# Side-chain swaps in a minibinder against TrmJ

The starting design is a helical minibinder of 79 residues, modelled against a mostly helical surface of TrmJ, a tRNA (cytidine/uridine-2'-O-)-methyltransferase from Alphaproteobacteria.

Target sequence: MAGTDRGREPILGGPAIILVEPQLGENIGAAARAMLNFGLTDLRLVKPRDGWPNPRAKALASRADMVIDNARLFDSTAEAIADLSRVYATTARQRDMSKRVATPAEAADEMRAAYQAGATCGVLFGGERAGLHNDDIVLADTVLTVPLNPAFASINLAQAVLLIGYEWFQTGGIEPASVTGSREAPPASKADLVHLFEHLEDELTESGFFDPTPGKKPVMVRNLRNMLQRAGFTEPDVRTLRGVIKSLAQGRRRRSGVGDAASKDGEDA

Starting design: SAIEREYEAIMEMAVENVEEGGRRGEGRVLVVALLLRYAPKESMRRRYRRRFEEALKKLPPKEAERLRRLLDEGLEELS

Predicted structure:
């Protein structure tokens, strides 16, 4: 049937689907099938609990073999999203974080707009029981919340993927804008943002900014990362801010005399 | 307002070590510059600038002037 491809080319492309610590191969296979139904092919797995490859995932994927066969494994969520500019984290419950919240329809519209602007997107899904950890959600730009009956506020992994895939597909088929990406700098990749965050956090640690009381630094780091992610940095913004961090951390000194770094210039290459 | 509490927590950390100066003062200036540039409300920016100025009063005048200049330069670079 699909051998007649001239008039029936598959519609492919769209956000990466990232499953963080998924347990059941059956759910992974069902998710892959849901993905392909809506043209999504970029499946990423962070530490699948039963290992990979998973024969049950392959069996349940049925006609979505290419999604399963091309799935990419990662040791961490940060590595899985490193090449992405916009990341959504799915959650069925309210969180104590100050992140923007979107419905599936809103997220799909936003991802389509980002795609047309030259950005790349991904959606994080947590494991069947534990969901996403706060450290995973911190890396996201937006929390994606499916509006559900409060009395039954959990949803199966494959059902969540199907819902997102459907909403994404509904935004497709519209002709792309005639000019994309080249008019504005794209949002920075997550790798660039993480490097910026680490640069800032290293300098603040060296300056003694963080309270050494156990437990305080991780909370402050998350607060800083959340604040900065709301700004929506582009790649040039990241470069500018890294320059500012370097300048302020070195304390571009106006002192004369015996200052420790006051007479240094050109130290950074 | 979870966002306001988040920003207030960041500012509290920035002023907590005000009397230390030196490298700690420079880290404080960096965080204050970020707070002033990215705070969502003008009232928050004014409040944070005021709290920074109050923290500077605990330092020798030359050190306070140095940190204020660094802040102004950082804000200019962020513009």
């Amino acid at each position: 049937m699909a051998g007649t491809d001239r008039g029936r080319e598959p519609i492919l492309g769209g956000p990466a689907i990232i499953l963080v610590e998924p347990q059941l191969g059956e759910n992974i296979g069902a998710a892959a099938r849901a993905m392909l139904n809506f043209g999504l092919t970029d499946l990423r797995l962070v530490k699948p609990r039963d290992g990979w490859p998973n024969p049950r995932a392959k069996a349940l994927a049925s006609r979505a073999d290419m999604v399963i066969d091309n799935a990419r494994l990662f040791d961490s969520t940060a590595e899985a999203i490193a090449d992405l500019s916009r990341v959504y984290a799915t959650t069925a419950r309210q969180r104590d974080m100050s992140k923007r919240v979107a419905t599936p329809a809103e997220a799909a519209d936003e991802m389509r707009a980002a795609y047309q602007a030259g950005a790349t997107c991904g959606v994080l899904f947590g494991g069947e029981r534990a969901g996403l950890h706060n450290d995973d959600i911190v890396l996201a730009d937006t929390v994606l919340t499916v509006p559900l009956n409060p009395a039954f506020a959990s949803i199966n992994l494959a059902q969540a993927v199907l819902l997102i895939g459907y909403e994404w597909f509904q935004t497709g088929g519209i002709e792309p804008a005639s000019v994309t990406g080249s008019r504005e700098a794209p949002p920075a990749s997550k790798a660039d943002l993480v490097h910026l965050f680490e640069h800032l956090e290293d300098e603040l640690t060296e300056s003694g900014f963080f309270d050494p009381t156990p437990g305080k630094k991780p909370v402050m780091v998350r607060n800083l990362r959340n604040m900065l992610q709301r700004a929506g940095f582009t790649e040039p913004d990241v470069r500018t801010l890294r320059g500012v961090i370097k300048s302020l951390a070195q304390g571009r000194r106006r002192r004369s005399g015996v200052g420790d770094a006051a007479s240094k210039d050109g130290e950074d290459a | 307002s979870a966002i306001e509490r988040e920003y207030e927590a960041i500012m509290e950390m920035a002023v907590e070590n005000v009397e230390e100066g030196g490298r700690r003062g420079e880290g404080r200036v960096l965080v204050v510059a970020l707070l002033l540039r990215y705070a969502p409300k003008e009232s928050m920016r004014r409040r944070y600038r005021r709290r920074f100025e109050e923290a500077l009063k605990k330092l020798p005048p030359k050190e306070a002037e140095r940190l204020r200049r660094l802040l102004d330069e950082g804000l200019e670079e962020l513009s």

On binder helix 1, Ile10 rests against the target's Met220, Leu224 and Met227, while Glu6 pairs with target Arg230. Helix 2 sets Leu30, Val31 and Leu34 on a nonpolar target patch that includes Leu200 and Leu204, and helix 4 covers target Val244 and Leu248. Throughout, residues numbered up to 79 are the binder's, and higher numbers are the target's.

All structures and effects on binding are computed, so they are plausible estimates rather than measurements. Each round makes its swaps in the parent, the best design so far.

## Round 1: E6Q and A9D

Together, E6Q and A9D are predicted to improve binding, and the variant becomes the parent. Gln6 gives up the salt bridge to target Arg230 but hydrogen bonds to it and to Asn223. Position 9 stays at the margin. Elsewhere, binder Tyr7 gains a hydrogen bond to Arg230 and Leu34 reaches target Leu241, so the benefit may reflect a small resettling of the interface.

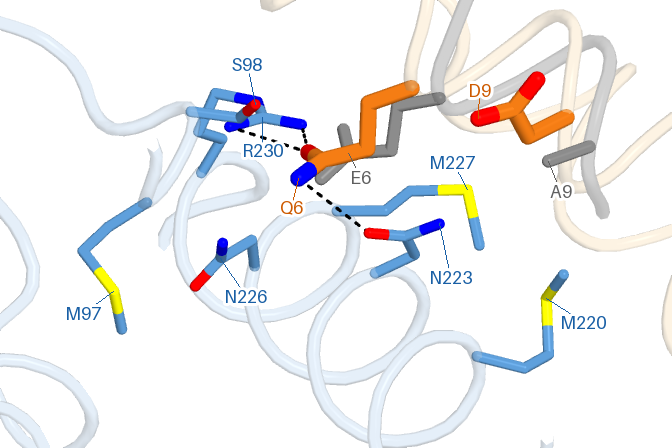
E6Q and A9D, with old side chains in gray, new ones in orange, and target residues including Asn223 and Arg230 in blue. Only one of the repeated predictions is pictured each time, with dashes for its possible hydrogen bonds; only those that persist from model to model count as bonds in the text.

## Round 2: Q6W and Y7I

Q6W with Y7I is predicted to weaken binding greatly, and the parent stays. The variant has no reliable placement on the target. Tryptophan may crowd the polar site that Gln6 occupies, while isoleucine cannot supply Tyr7's hydrogen bond to target Arg230.

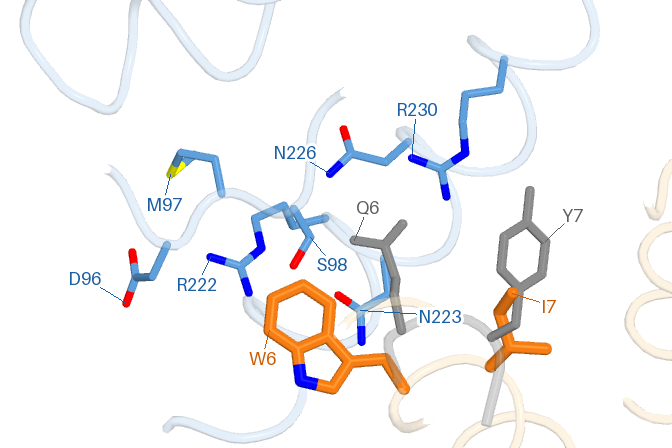
Q6W and Y7I laid onto the parent's pose, near target Ser98, Asn223 and Arg230.

## Round 3: I3Y and G27S

The swaps I3Y and G27S are predicted to impair binding severely and are dropped. In the parent, Ile3 lies against target Ser98, and Gly27 skims Leu204, Ser207 and Phe209. Both swaps add bulk, so crowding is plausible, although no dependable complex emerges to show it.

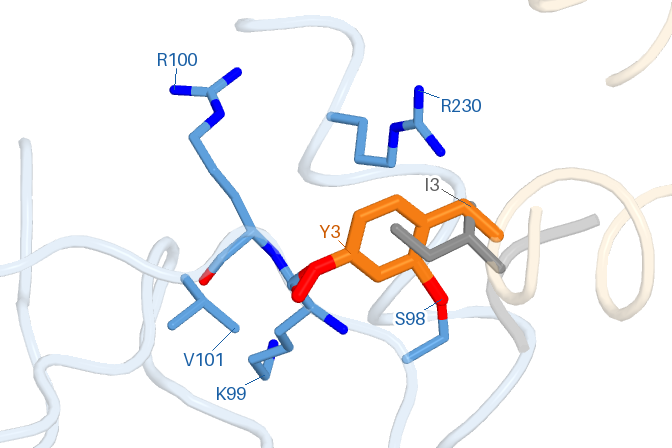
I3Y beside target Ser98, Arg100 and Arg230.

## Round 4: R23Q and L34W

With R23Q and L34W, the design is predicted to bind far more weakly, so neither is kept. Its position on the target becomes uncertain. The parent's Arg23 is peripheral, but Leu34 nestles among target Leu200, Met227, Leu228 and Leu241, where an indole ring is probably too large.

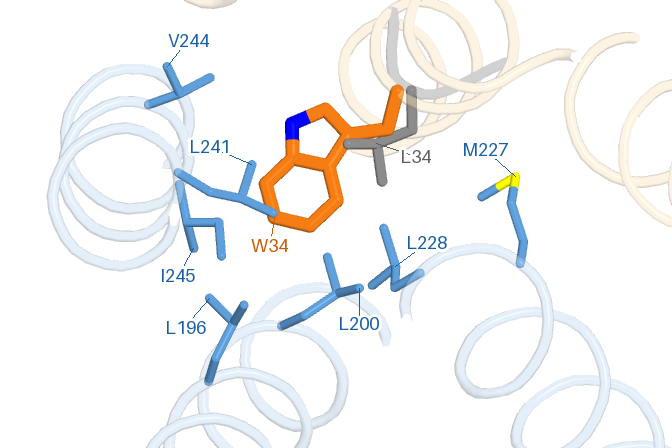
L34W overlaid on the parent's pose, among target Leu200, Met227, Leu228 and Leu241.

## Round 5: I3Y and L78M

Pairing I3Y with L78M is predicted to weaken binding sharply, and the parent stands. No clear binding arrangement remains. Methionine replaces a leucine resting on target Val244 with a more flexible chain. Tyrosine at position 3, beside target Ser98, is shared with round 3, which casts suspicion on it without isolating it.

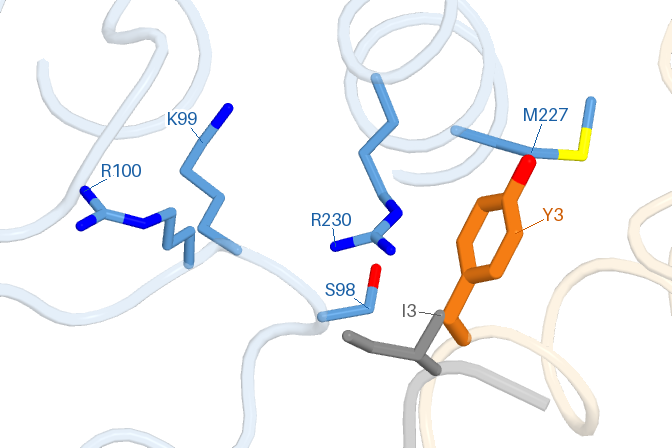
I3Y near target Ser98, Met227 and Arg230.

## Round 6: A2E, Q6E and R24K

The combination A2E, Q6E and R24K is predicted to impair binding greatly and is set aside. The variant finds no settled position. Ala2 and Arg24 only graze the target in the parent, and glutamate at position 6 is accommodated in the starting design, so the contacts do not explain this loss.

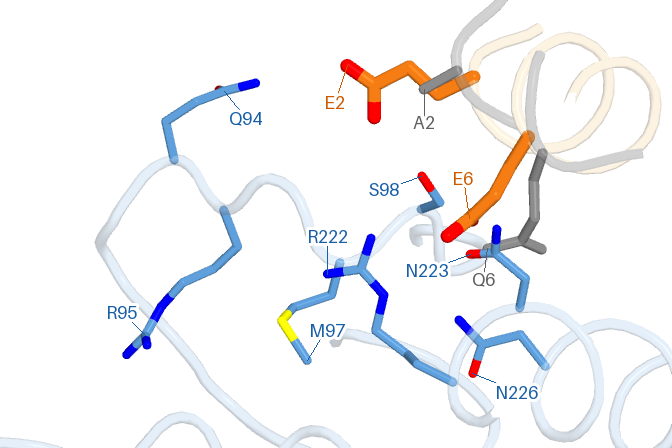
Q6E and A2E laid onto the parent's pose, near target Met97, Ser98 and Asn223.

## Round 7: I3V, Q6E and E77I

A variant carrying I3V, Q6E and E77I is predicted to bind more tightly and becomes the parent. Glu6 recovers its salt bridge to target Arg230 and its hydrogen bonds to Ser98 and Asn226. The smaller Val3 touches Arg230 as well as Ser98, and Ile77 keeps the contact with target Val244. A carboxylate suits the hydrogen-bond donors around position 6, but round 1 improves while removing it, so its value probably depends on its neighbours.

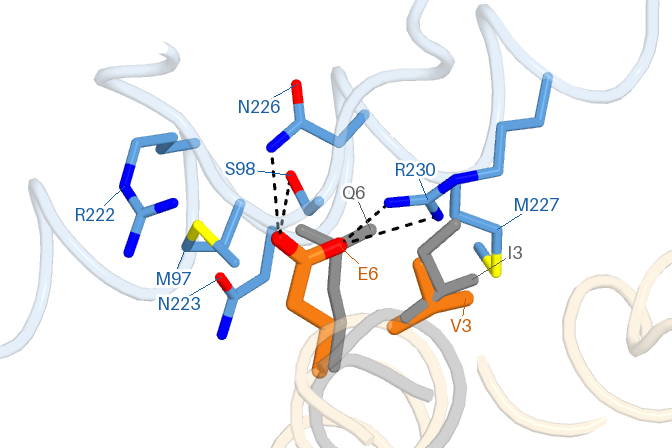
Q6E and I3V with target Ser98, Asn226 and Arg230.

## Round 8: R28G and Y38R

R28G and Y38R are predicted to leave binding about the same, and the parent is retained. Arg38 lies on target Met227, whereas tyrosine covers Ala231 and Phe233. Position 28 still brushes target Phe209. Binder Arg24 gains a backbone hydrogen bond with target Ser207, while Glu26 loses its salt bridge to Arg255 and Leu34 parts from Leu241. These changes may cancel.

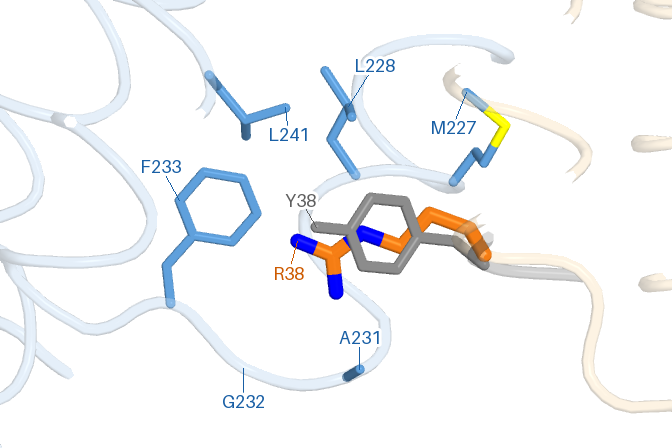
Y38R beside target Met227, Ala231 and Phe233.

## Round 9: V3A and E6K

Introducing V3A and E6K is predicted to weaken binding drastically, and both are discarded. The model offers no trustworthy complex. Lysine puts a positive charge where Glu6 pairs with target Arg230, probably turning attraction into repulsion. Alanine also trims the side chain that meets Ser98 and Arg230.

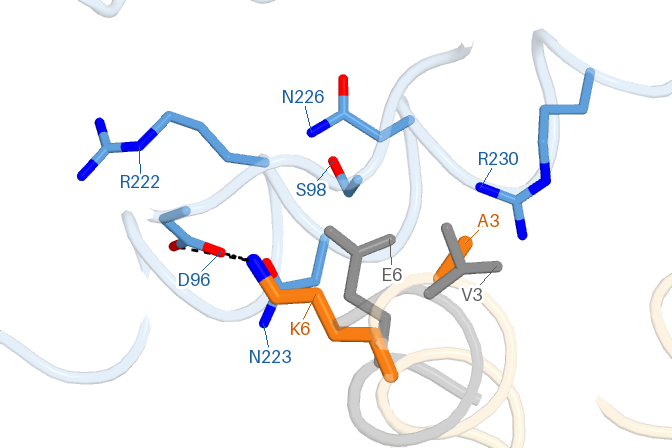
E6K and V3A near target Ser98, Asn226 and Arg230.

## Round 10: N17V and L34Y

N17V plus L34Y is predicted to impair binding heavily, leaving the parent in place. With no well-defined pose, the reasons must be inferred. Valine cannot reproduce Asn17's hydrogen bond to the backbone of target Phe209, and tyrosine brings a rigid ring and a hydroxyl among target Leu200, Leu228 and Leu241.

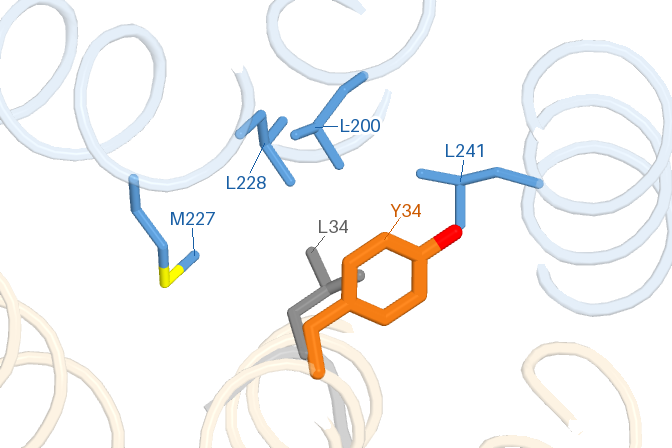
L34Y superimposed on the parent's pose, with target Leu200, Leu228 and Leu241.

## Round 11: M13A and N17A

Predicted binding hardly changes with M13A and N17A, which are not carried forward. Both alanines still touch target Phe209, although the hydrogen bond to its backbone and Met13's contacts with Asp211 and Met220 disappear. That hydrogen bond seems dispensable, making L34Y the likelier cause of the loss in round 10.

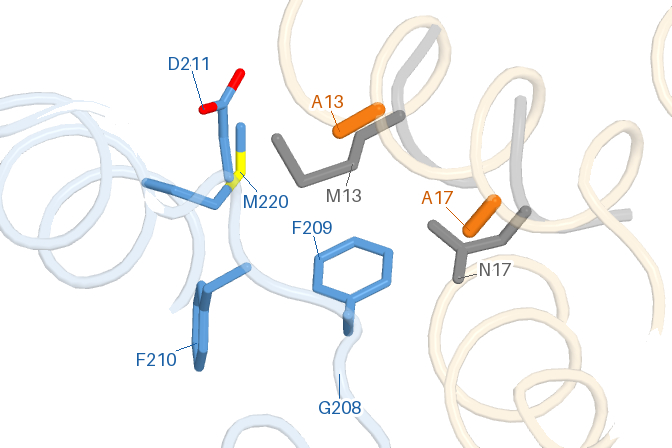
M13A and N17A beside target Phe209, Asp211 and Met220.

## Round 12: A2W and L34I

The A2W and L34I variant is predicted to bind much more weakly and is rejected. It cannot be docked with any certainty. Isoleucine branches closer to the backbone than leucine and may fit poorly among target Leu200, Leu228 and Leu241. Alternatively, tryptophan may crowd target Met97 and Ser98, which Ala2 only just reaches.

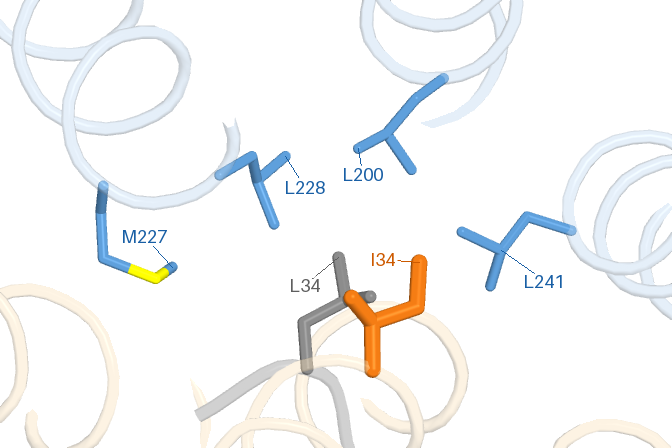
L34I among target Leu200, Met227, Leu228 and Leu241.

## Round 13: L30V and I77A

L30V and I77A are predicted to have little effect on binding, so the parent continues. Val30 keeps target Leu248 but loses Leu200, Ala77 scarcely reaches Val244, and binder Glu26 loses its salt bridge to Arg255. Both swapped positions appear to tolerate a smaller side chain.

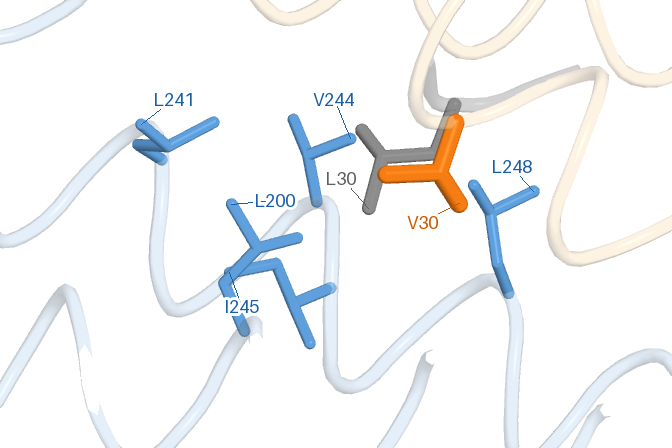
L30V near target Leu200, Ile245 and Leu248.

## Round 14: G25S and L30F

Combining G25S with L30F is predicted to weaken binding severely, and neither swap survives. No convincing pose is found. Phenylalanine may be too bulky for Leu30's place against target Leu200 and Leu248, while serine may restrict the binder's backbone near target Ser207.

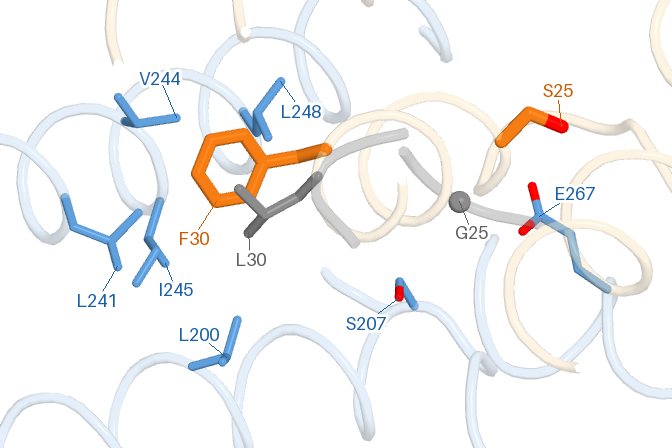
L30F and G25S laid onto the parent's pose, near target Leu200, Ser207 and Leu248.

## Round 15: E26L and Y38M

E26L and Y38M are predicted to impair binding greatly, and the parent holds. The variant's placement is unresolved. Leucine cannot form Glu26's salt bridge with target Arg255, and methionine lacks the ring that covers Ala231 and Phe233. Yet round 8 loses both interactions at little cost, so the new side chains may be responsible, perhaps a nonpolar leucine beside target Arg252 and Arg255.

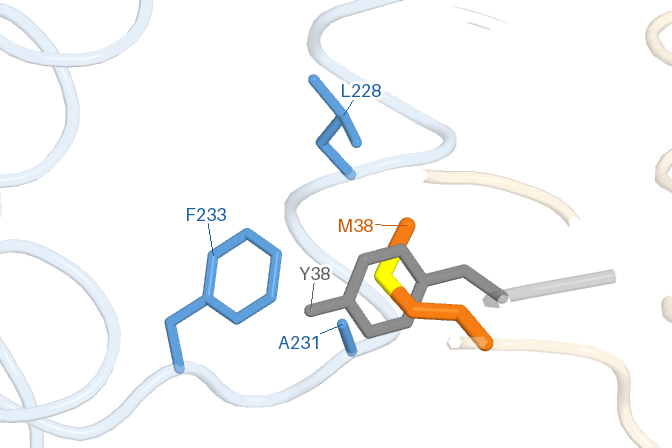
Y38M beside target Leu228, Ala231 and Phe233.

## Round 16: R28G and I77E

R28G with I77E is predicted to strengthen binding greatly, giving a new parent. Glu77 trades isoleucine's contact with target Val244 for a hydrogen bond to Ser247. Gly28 makes little contact itself, but binder Arg24 again forms a backbone hydrogen bond with target Ser207, as in round 8. Glycine may let this part of helix 2 settle closer, although neither swap is tested alone.

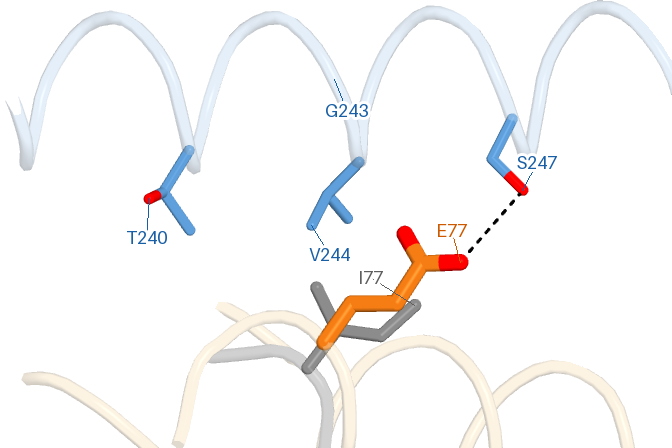
I77E with target Thr240, Val244 and Ser247.

## Round 17: L30F, L35F and R66E

With L30F, L35F and R66E, the design is predicted to bind more weakly, and the parent is kept. Phe30 retains target Ile245 and Leu248 but loses Leu200 and Leu204. Phe35 only grazes target Met227, which binder Leu34 no longer contacts, and Glu66 gives up Arg66's contact with target Arg255. The larger rings may disturb the seating of helix 2.

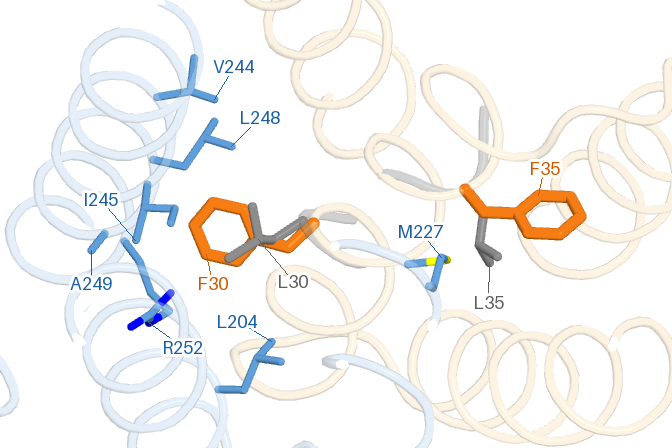
L30F and L35F near target Leu204, Met227, Ile245 and Leu248.

## What the target wants

The best design is the variant from round 16. It differs from the start by I3V, A9D and R28G and is predicted to bind far more tightly.

Final design: SAVEREYEDIMEMAVENVEEGGRRGEGGVLVVALLLRYAPKESMRRRYRRRFEEALKKLPPKEAERLRRLLDEGLEELS

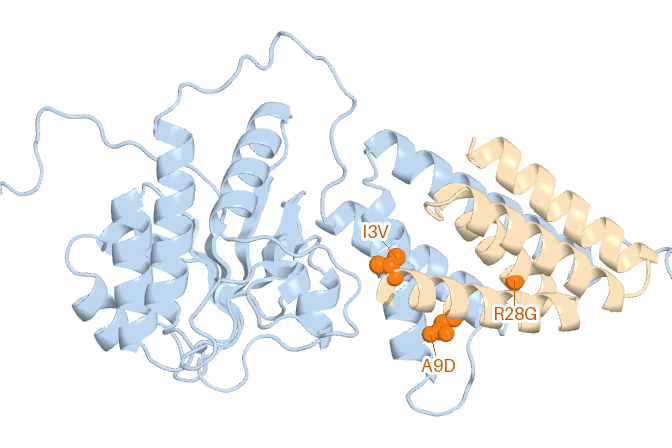
The final complex, with the target pale blue, the binder pale orange and side chains that differ from the start as orange spheres.

The predictions favor an aliphatic core, with binder Ile10 against target Met220, Leu224 and Met227, and Leu30, Val31 and Leu34 over the patch around target Leu200 and Leu204. Leucine looks safest at position 34, since every replacement tried accompanies a large loss, though always alongside another swap. Position 30 accepts valine, while both phenylalanine variants fare worse.

Around this core, the best model places binder Glu6 and Tyr7 against target Arg230, a compact Val3 beside Ser98, and Glu77 within hydrogen-bonding reach of Ser247. Glycine at position 28 goes with a backbone hydrogen bond to target Ser207. Positions 13 and 17 tolerate alanine.

The predictions argue against aromatic rings at binder positions 2, 3, 30 and 34, a bulky or positive residue at position 6, and possibly a nonpolar one at 26. Because these swaps come in combinations, each warning is an inference, but overall the models favor modest nonpolar side chains at the centre and well-matched polar partners at the rim.